Substitutions in a minibinder against a universal stress protein

The target is a universal stress protein from Rhizobiaceae.

Target sequence: MFRNILVPTDGSPLSAMAVDKALAFAKETGAKVTLLMDIEPYHILSADAEQLASTREEYEQQAKAFAAQHLARVKDKAATMGVACESEHFVSGEPYRSIIDTATKKGCDLIAMASHGRRGISALVLGSVTTKVLTHSTIPVLVYR

Starting binder sequence: QLEYLKSKLNDKDLKAYLDALDAFKSGDFDDDFEFVLYFKDKDDGKPSFKVYFDSDDFIAIER

Structure prediction before any mutation:
């Protein structure tokens, strides 16, 4: 019996569909879900260090607010399905490390991630984050389309 | 296929496979689903096994 499933999301429509499938699997297995939204750090090409710092803070504040709103919507959906759900978000340039580290910290026994493959195609199209998680994780990874 | 997976998976990962299989057999998933469960080979530790689950209970194992 799976106990806690780590589900990364980036707020995109593909990610939202993947979260729906992960919630259905969690409901069937009786597992709870840990949602994780990883926020890319701000990057600009500028020599002005003072402007860079100010703009970085505004970006990160807005990105964290977006993450909190997105995660709240998913948690509400999980509640309507009877799936226990908690969430976290981080600003990180290496999303695969955030995924694996959070899964370990929360005692997750499964990581559930989306693919970009279309239905009816024989091979899954894996993003770079999914590939890196598969390379570095000792926790089983469920991939869906 | 169970004997093959027993030869390749440690006890934890074998349990994860069996628990996923039970979920897919007992669950009411639609005909268009495909889930792929990835494991590492217990002998070399590299990311390598794919176990496909689909609506026909077909299980395919790839390296």

All structures and binding outcomes here are computed predictions, with no experiment behind them.

Variant S26R gives predicted parity in affinity with the starting design. Ser26, in the binder's second helix, hydrogen-bonds to target Glu28. Arginine forms a salt bridge with that residue, lies against it and bonds to its backbone, while binder Phe29 loses its contact there. The charge pairing brings no net benefit, and the starting design remains the running best.

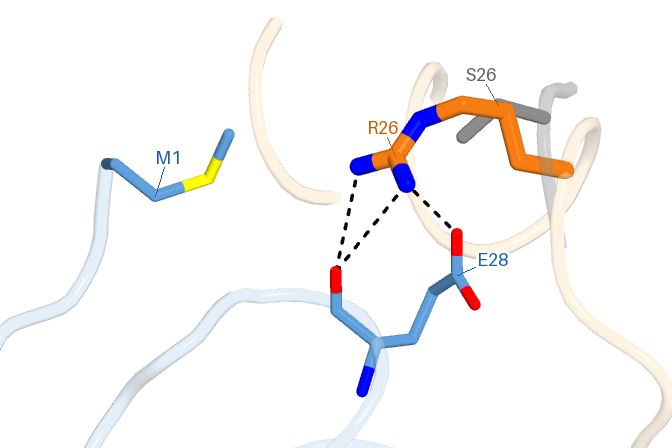
S26R beside target Met1 and Glu28, with the old side chain gray, the new one orange and target residues blue. In every panel, a dashed line is a polar contact in that particular model; the text goes by what most predictions agree on, which may be fewer bonds.

With the running best as the baseline, S26E leaves predicted affinity about level. Glutamate gives up the serine's hydrogen bond and only grazes the like-charged target Glu28. Since either charge is tolerated, position 26 seems to contribute little. Ser26 stays.

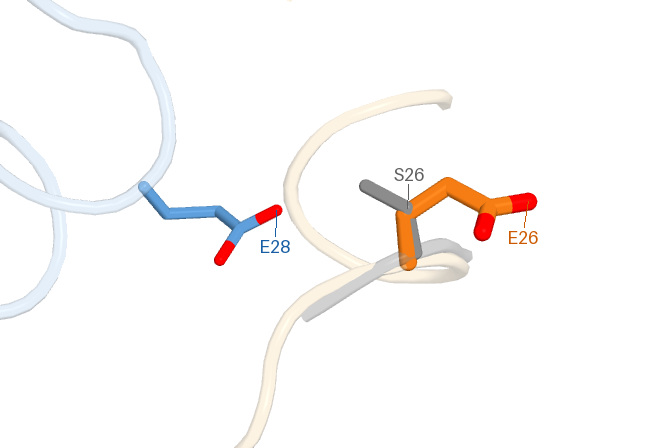
S26E with target Glu28.

In the prediction, A23T, D30P and F33Y together appear to boost binding greatly. In the second helix, Ala23 contacts only target Phe25, whereas threonine also reaches Glu28 and Thr29 and hydrogen-bonds to the latter. Loop residue Phe33 has no stable contact, but tyrosine rests against target Lys21 and Tyr144, bonding to the backbone of the first and to the second as well. Both new side chains offer a hydroxyl alongside a nonpolar surface, which suits this partly polar patch. Position 30 makes no lasting contact either way, though proline may stiffen the loop. The credit cannot be divided among the substitutions, and all three enter the new running best.

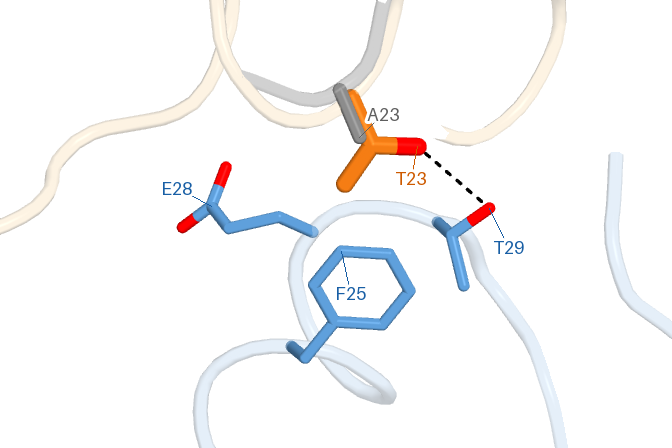
A23T with target Phe25, Glu28 and Thr29.

The T23R, Y33F and Y38W variant is predicted to bind far less tightly than the running best. No reliable binding arrangement emerges, so only the old contacts can be examined. The substitutions remove the hydroxyls of Thr23 and Tyr33 and enlarge Tyr38, a first-strand residue that lies against target Leu134 and Val143 and pairs its backbone with Val141. Lost hydrogen bonds or crowding could be responsible, and none of the changes is kept.

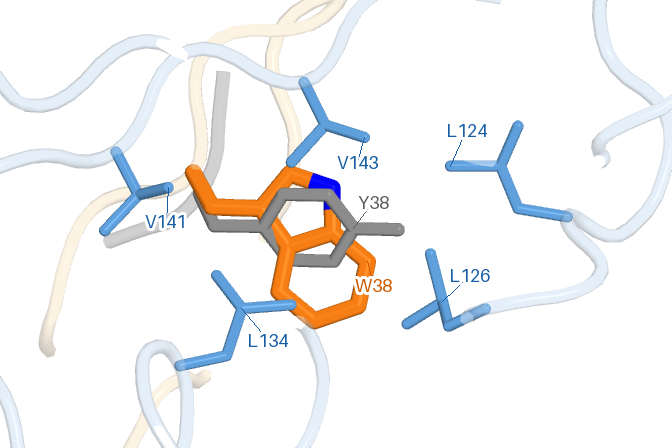
Y38W with target Leu124, Leu126, Leu134, Val141 and Val143.

Variant F29E gives a large loss in predicted affinity. The binder's loop residue Phe29 covers Ala24, Phe25 and Glu28 on a target helix. Glutamate leaves this patch and merely brushes target Leu124 as the whole binder shifts, and distant contacts of binder Lys12 and Ala16 disappear. A charged group is probably a poor replacement for a ring on this largely nonpolar surface, especially beside another glutamate. Phe29 is retained.

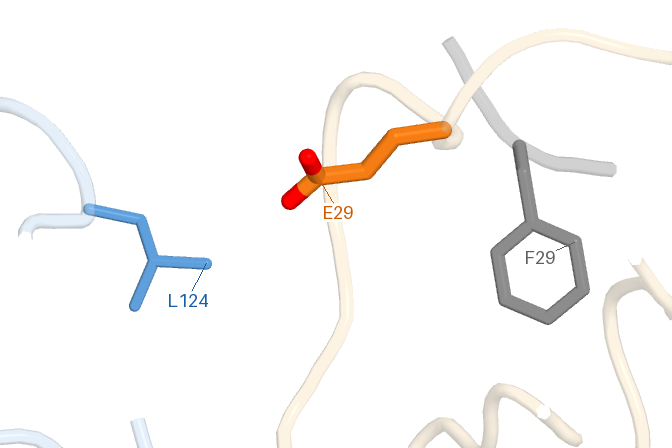
F29E with target Leu124, the old binder overlaid on the new pose.

Relative to the running best, A16N lowers predicted affinity. Ala16, in the second helix, nestles against target Phe2 and Pro140, and asparagine keeps only Phe2. Binder Asp19 and Ala20 also lose contact with Phe2, and binder Lys12 loses its hydrogen bond to the backbone of target Thr138. A larger, polar side chain likely disturbs the helix's close fit, so alanine stays.

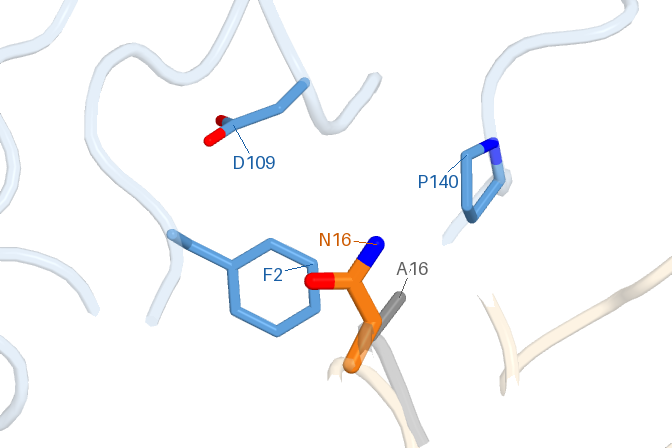
A16N with target Phe2, Asp109 and Pro140.

In the model, K40R appears to compromise binding severely. Lys40, in the loop after the binder's first strand, hydrogen-bonds to the backbone of target Thr135 and Ser137, where a helix ends and exposed carbonyls typically welcome a positive group. Arginine preserves the charge, yet the complex can no longer be placed with confidence. Its broader tip may fit less readily, but there are no new contacts to confirm this. Lysine is kept.

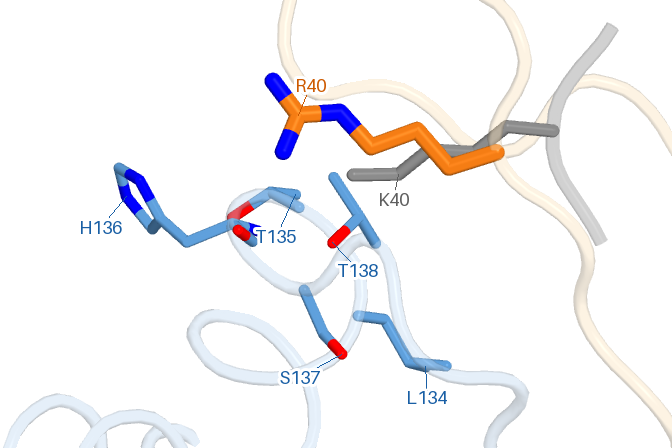
K40R with target Leu134, Thr135, His136, Ser137 and Thr138.

The F39L variant is predicted to bind more tightly than the running best. Phe39, in the first strand, presses on target Pro140, while the smaller leucine hardly reaches it. Next door, binder Lys40 gains a hydrogen bond to the backbone of target Leu134. Removing bulk may let the end of the strand settle more favorably, although the contacts do not establish the cause. Leu39 joins the running best.

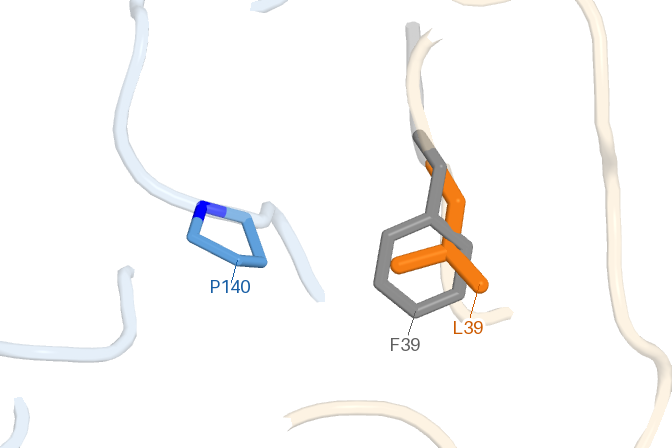
F39L with target Pro140.

Variant V36T gives essentially unchanged predicted affinity. Both valine and threonine at this first-strand position pair with target Val143 through the backbone. They are similar in size and both are beta-branched, a shape that favors strands, which plausibly explains the tolerance. Val36 remains.

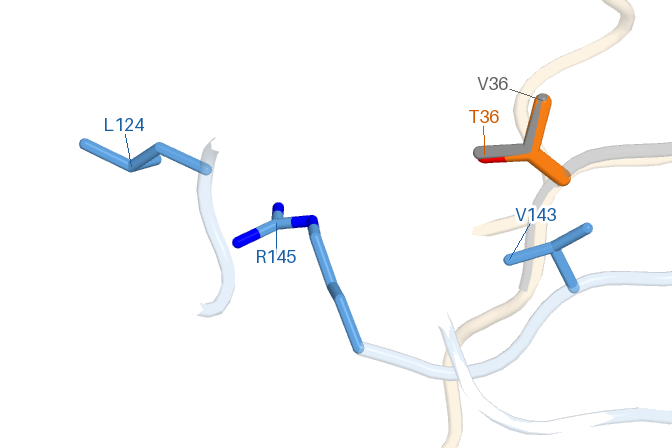
V36T with target Leu124, Val143 and Arg145.

Against the running best, G27L reduces predicted affinity. Gly27, in the loop after the second helix, scarcely meets target Glu28, whereas leucine contacts both Ala24 and Glu28. However, the backbone of binder Asp28 loses its hydrogen bond to target Glu28, and binder Phe29 loses contact with target Phe25 and Glu28. Glycine can adopt backbone angles that leucine disfavors and may be needed to position these neighbors. It stays.

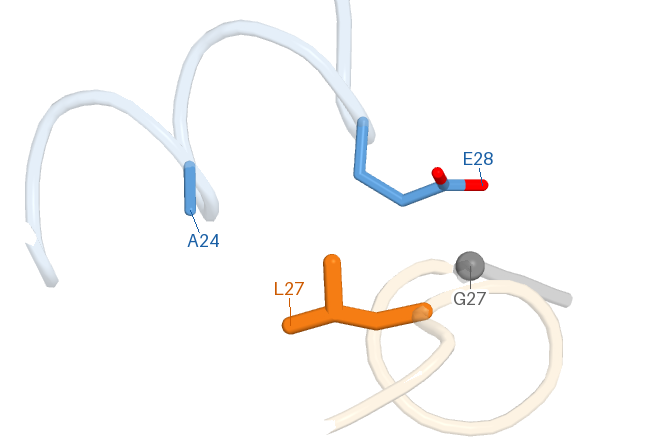
G27L with target Ala24 and Glu28.

By prediction, F35S appears to weaken binding sharply. Phe35, in the first strand, fits among target Phe25, Leu142 and Tyr144, bridging a helix and a strand. Serine retains only Tyr144, the binder shifts, and its Lys12 and Ala16 lose their contacts. The ring seems to be a hydrophobic anchor that a small polar residue cannot replace. The substitution is dropped.

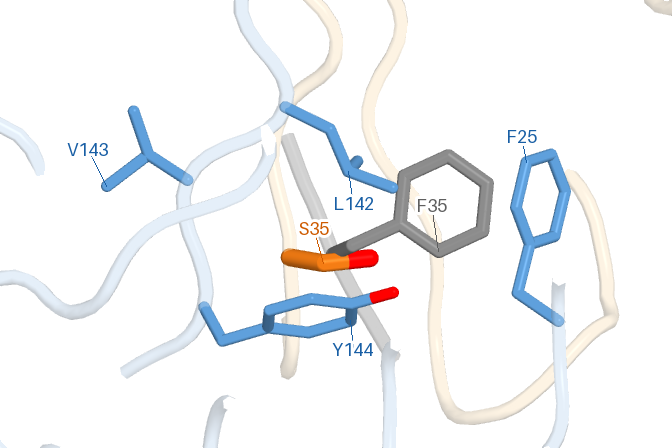
F35S with target Phe25, Leu142, Val143 and Tyr144.

The D32I, K40R and G45D variant is expected to bind less tightly than the running best. Loop positions 32 and 45 have no consistent target contact before or after. Arg40 here bonds to the backbone of target Leu134, Thr135 and Ser137, so arginine can be accommodated in this setting. Meanwhile, binder Tyr33 loses its hydrogen bonds to target Lys21 and Tyr144, perhaps because the adjacent isoleucine reshapes the loop. The cause is not isolated, and the running best stands.

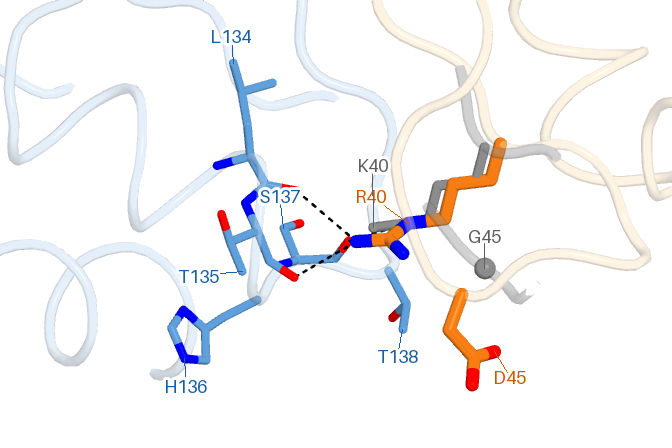
K40R and G45D with target Leu134, Thr135, His136, Ser137 and Thr138.

Variant A20V gives a loss in predicted affinity. Ala20, in the second helix, touches target Phe2, and valine extends to Phe25 as well. Yet binder Phe35 loses its contact with that same Phe25, and the backbone bond from binder Asp28 to target Glu28 disappears. The extra bulk may crowd an already well-filled space, and valine also favors helices less than alanine does. Ala20 is kept.

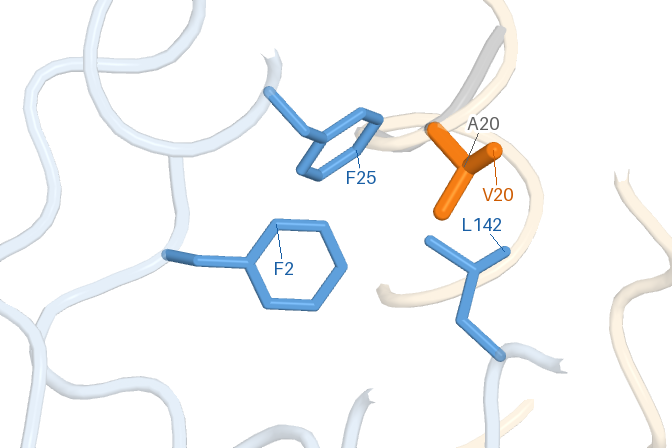
A20V with target Phe2, Phe25 and Leu142.

With the running best as the baseline, A20V, G27L and D32I together lower predicted affinity. Val20 again adds target Phe25 to Phe2, Leu27 spreads over target Ala24, Phe25 and Glu28, and Ile32 finds no stable partner. The hydrogen bonds from binder Thr23 and Asp28 are lost, as is the contact of binder Phe29 with target Phe25. As in the single substitutions at 20 and 27, new nonpolar contacts seem to displace more useful ones. None is carried forward.

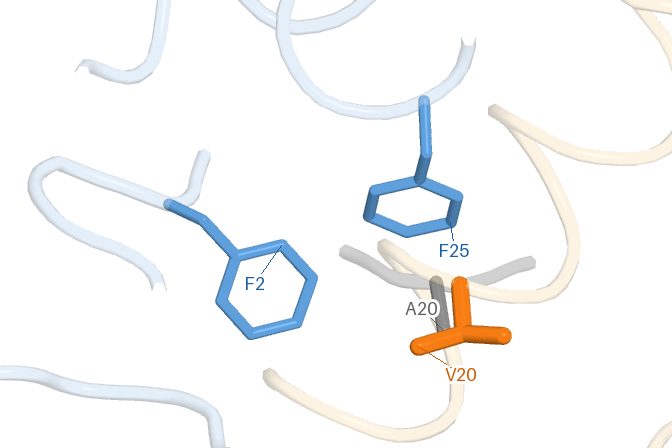
A20V with target Phe2 and Phe25.

In the prediction, V36T, K46I and S48G together appear to be neutral for binding. Thr36 preserves the backbone pairing with target Val143, and loop positions 46 and 48 stay out of regular contact. Binder Leu39 gains contact with target Pro140, while binder Lys40 loses its bond to target Ser137 and binder Pro47 leaves target Leu134. These small changes may offset one another, and the running best is unchanged.

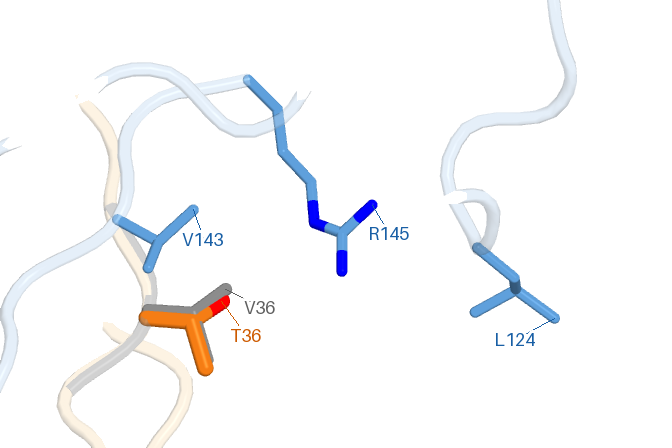
V36T with target Leu124, Val143 and Arg145.

The A16N variant, now built on the design containing Leu39, is predicted to bind less tightly than the running best. This time asparagine keeps both of alanine's partners, target Phe2 and Pro140. Binder Lys12 nevertheless loses its bond to target Thr138 again, and binder Asp28 and Lys40 lose theirs to target Glu28 and Leu134. The recurring loss at Lys12 suggests that asparagine nudges the helix out of place. Ala16 remains.

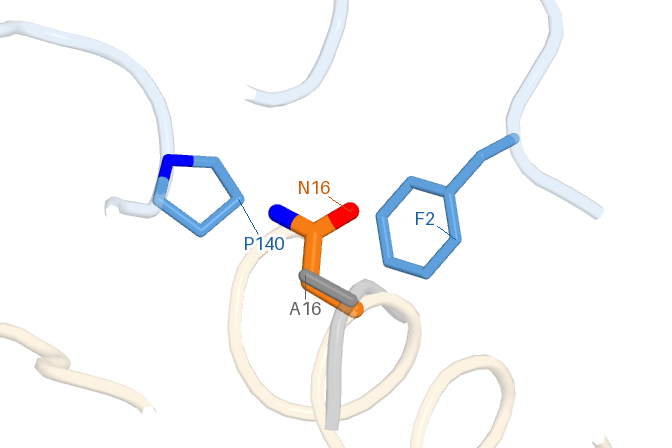
A16N with target Phe2 and Pro140.

The variant combining S26R, G27L and F29E gives a loss in predicted affinity. Arg26 bonds to the backbone of target Glu28, where serine has no stable contact, and Leu27 lies against target Phe25 and Glu28. Glu29 keeps none of the phenylalanine's contacts, and binder Asp28 and Tyr33 lose their hydrogen bonds. The result agrees with the separate losses from G27L and F29E, and the variant is set aside.

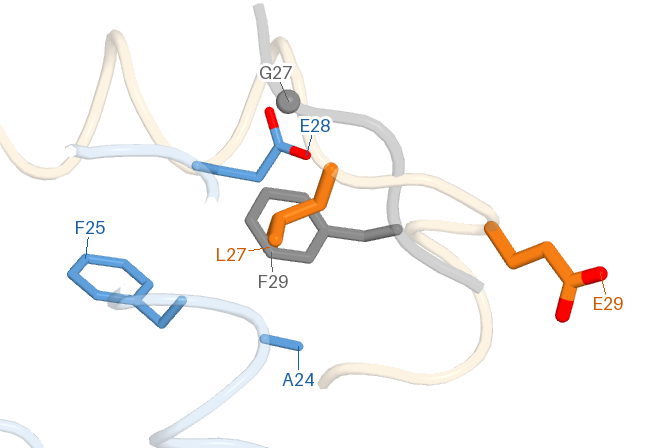
F29E and G27L with target Ala24, Phe25 and Glu28.

The best design overall carries A23T, D30P, F33Y and F39L. It has a confidently modelled interface and is predicted to bind far better than the starting design.

Final binder sequence: QLEYLKSKLNDKDLKAYLDALDTFKSGDFPDDYEFVLYLKDKDDGKPSFKVYFDSDDFIAIER

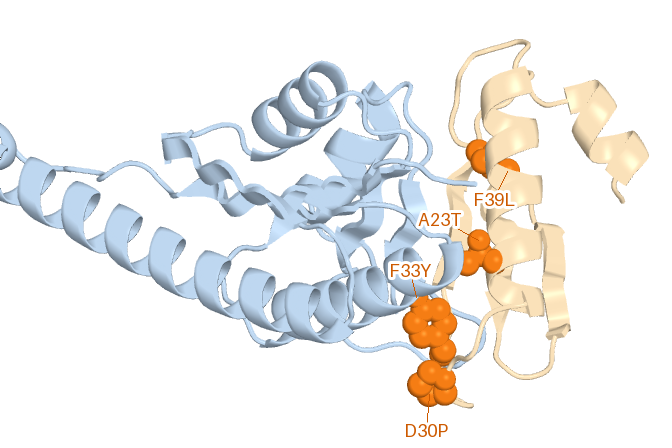
The final complex, with the target pale blue, the binder pale orange and side chains that differ from the start as orange spheres.

Against this target, the predictions favor a binder strand that pairs through the backbones of positions 36 and 38 with target Val143 and Val141. Valine or threonine serves at 36, while Leu37 and Tyr38 cover nearby nonpolar target residues. Aromatic rings at binder positions 29 and 35 appear to anchor the interface around target Phe25. Small alanines at 16 and 20 suit the close approach to target Phe2, and glycine suits the loop at 27. The predictions also favor leucine over phenylalanine at 39, lysine at 40 for the target backbone around Leu134 and Ser137, and the hydrogen-bonding Thr23 and Tyr33, tested as a group with Pro30.

Added charge at binder position 26 offers no predicted advantage. The changes to avoid are polar replacements for the anchoring rings, arginine at 40, and extra bulk at 16, 20 or 27, where even a side chain that keeps or adds contacts can cost its neighbors theirs.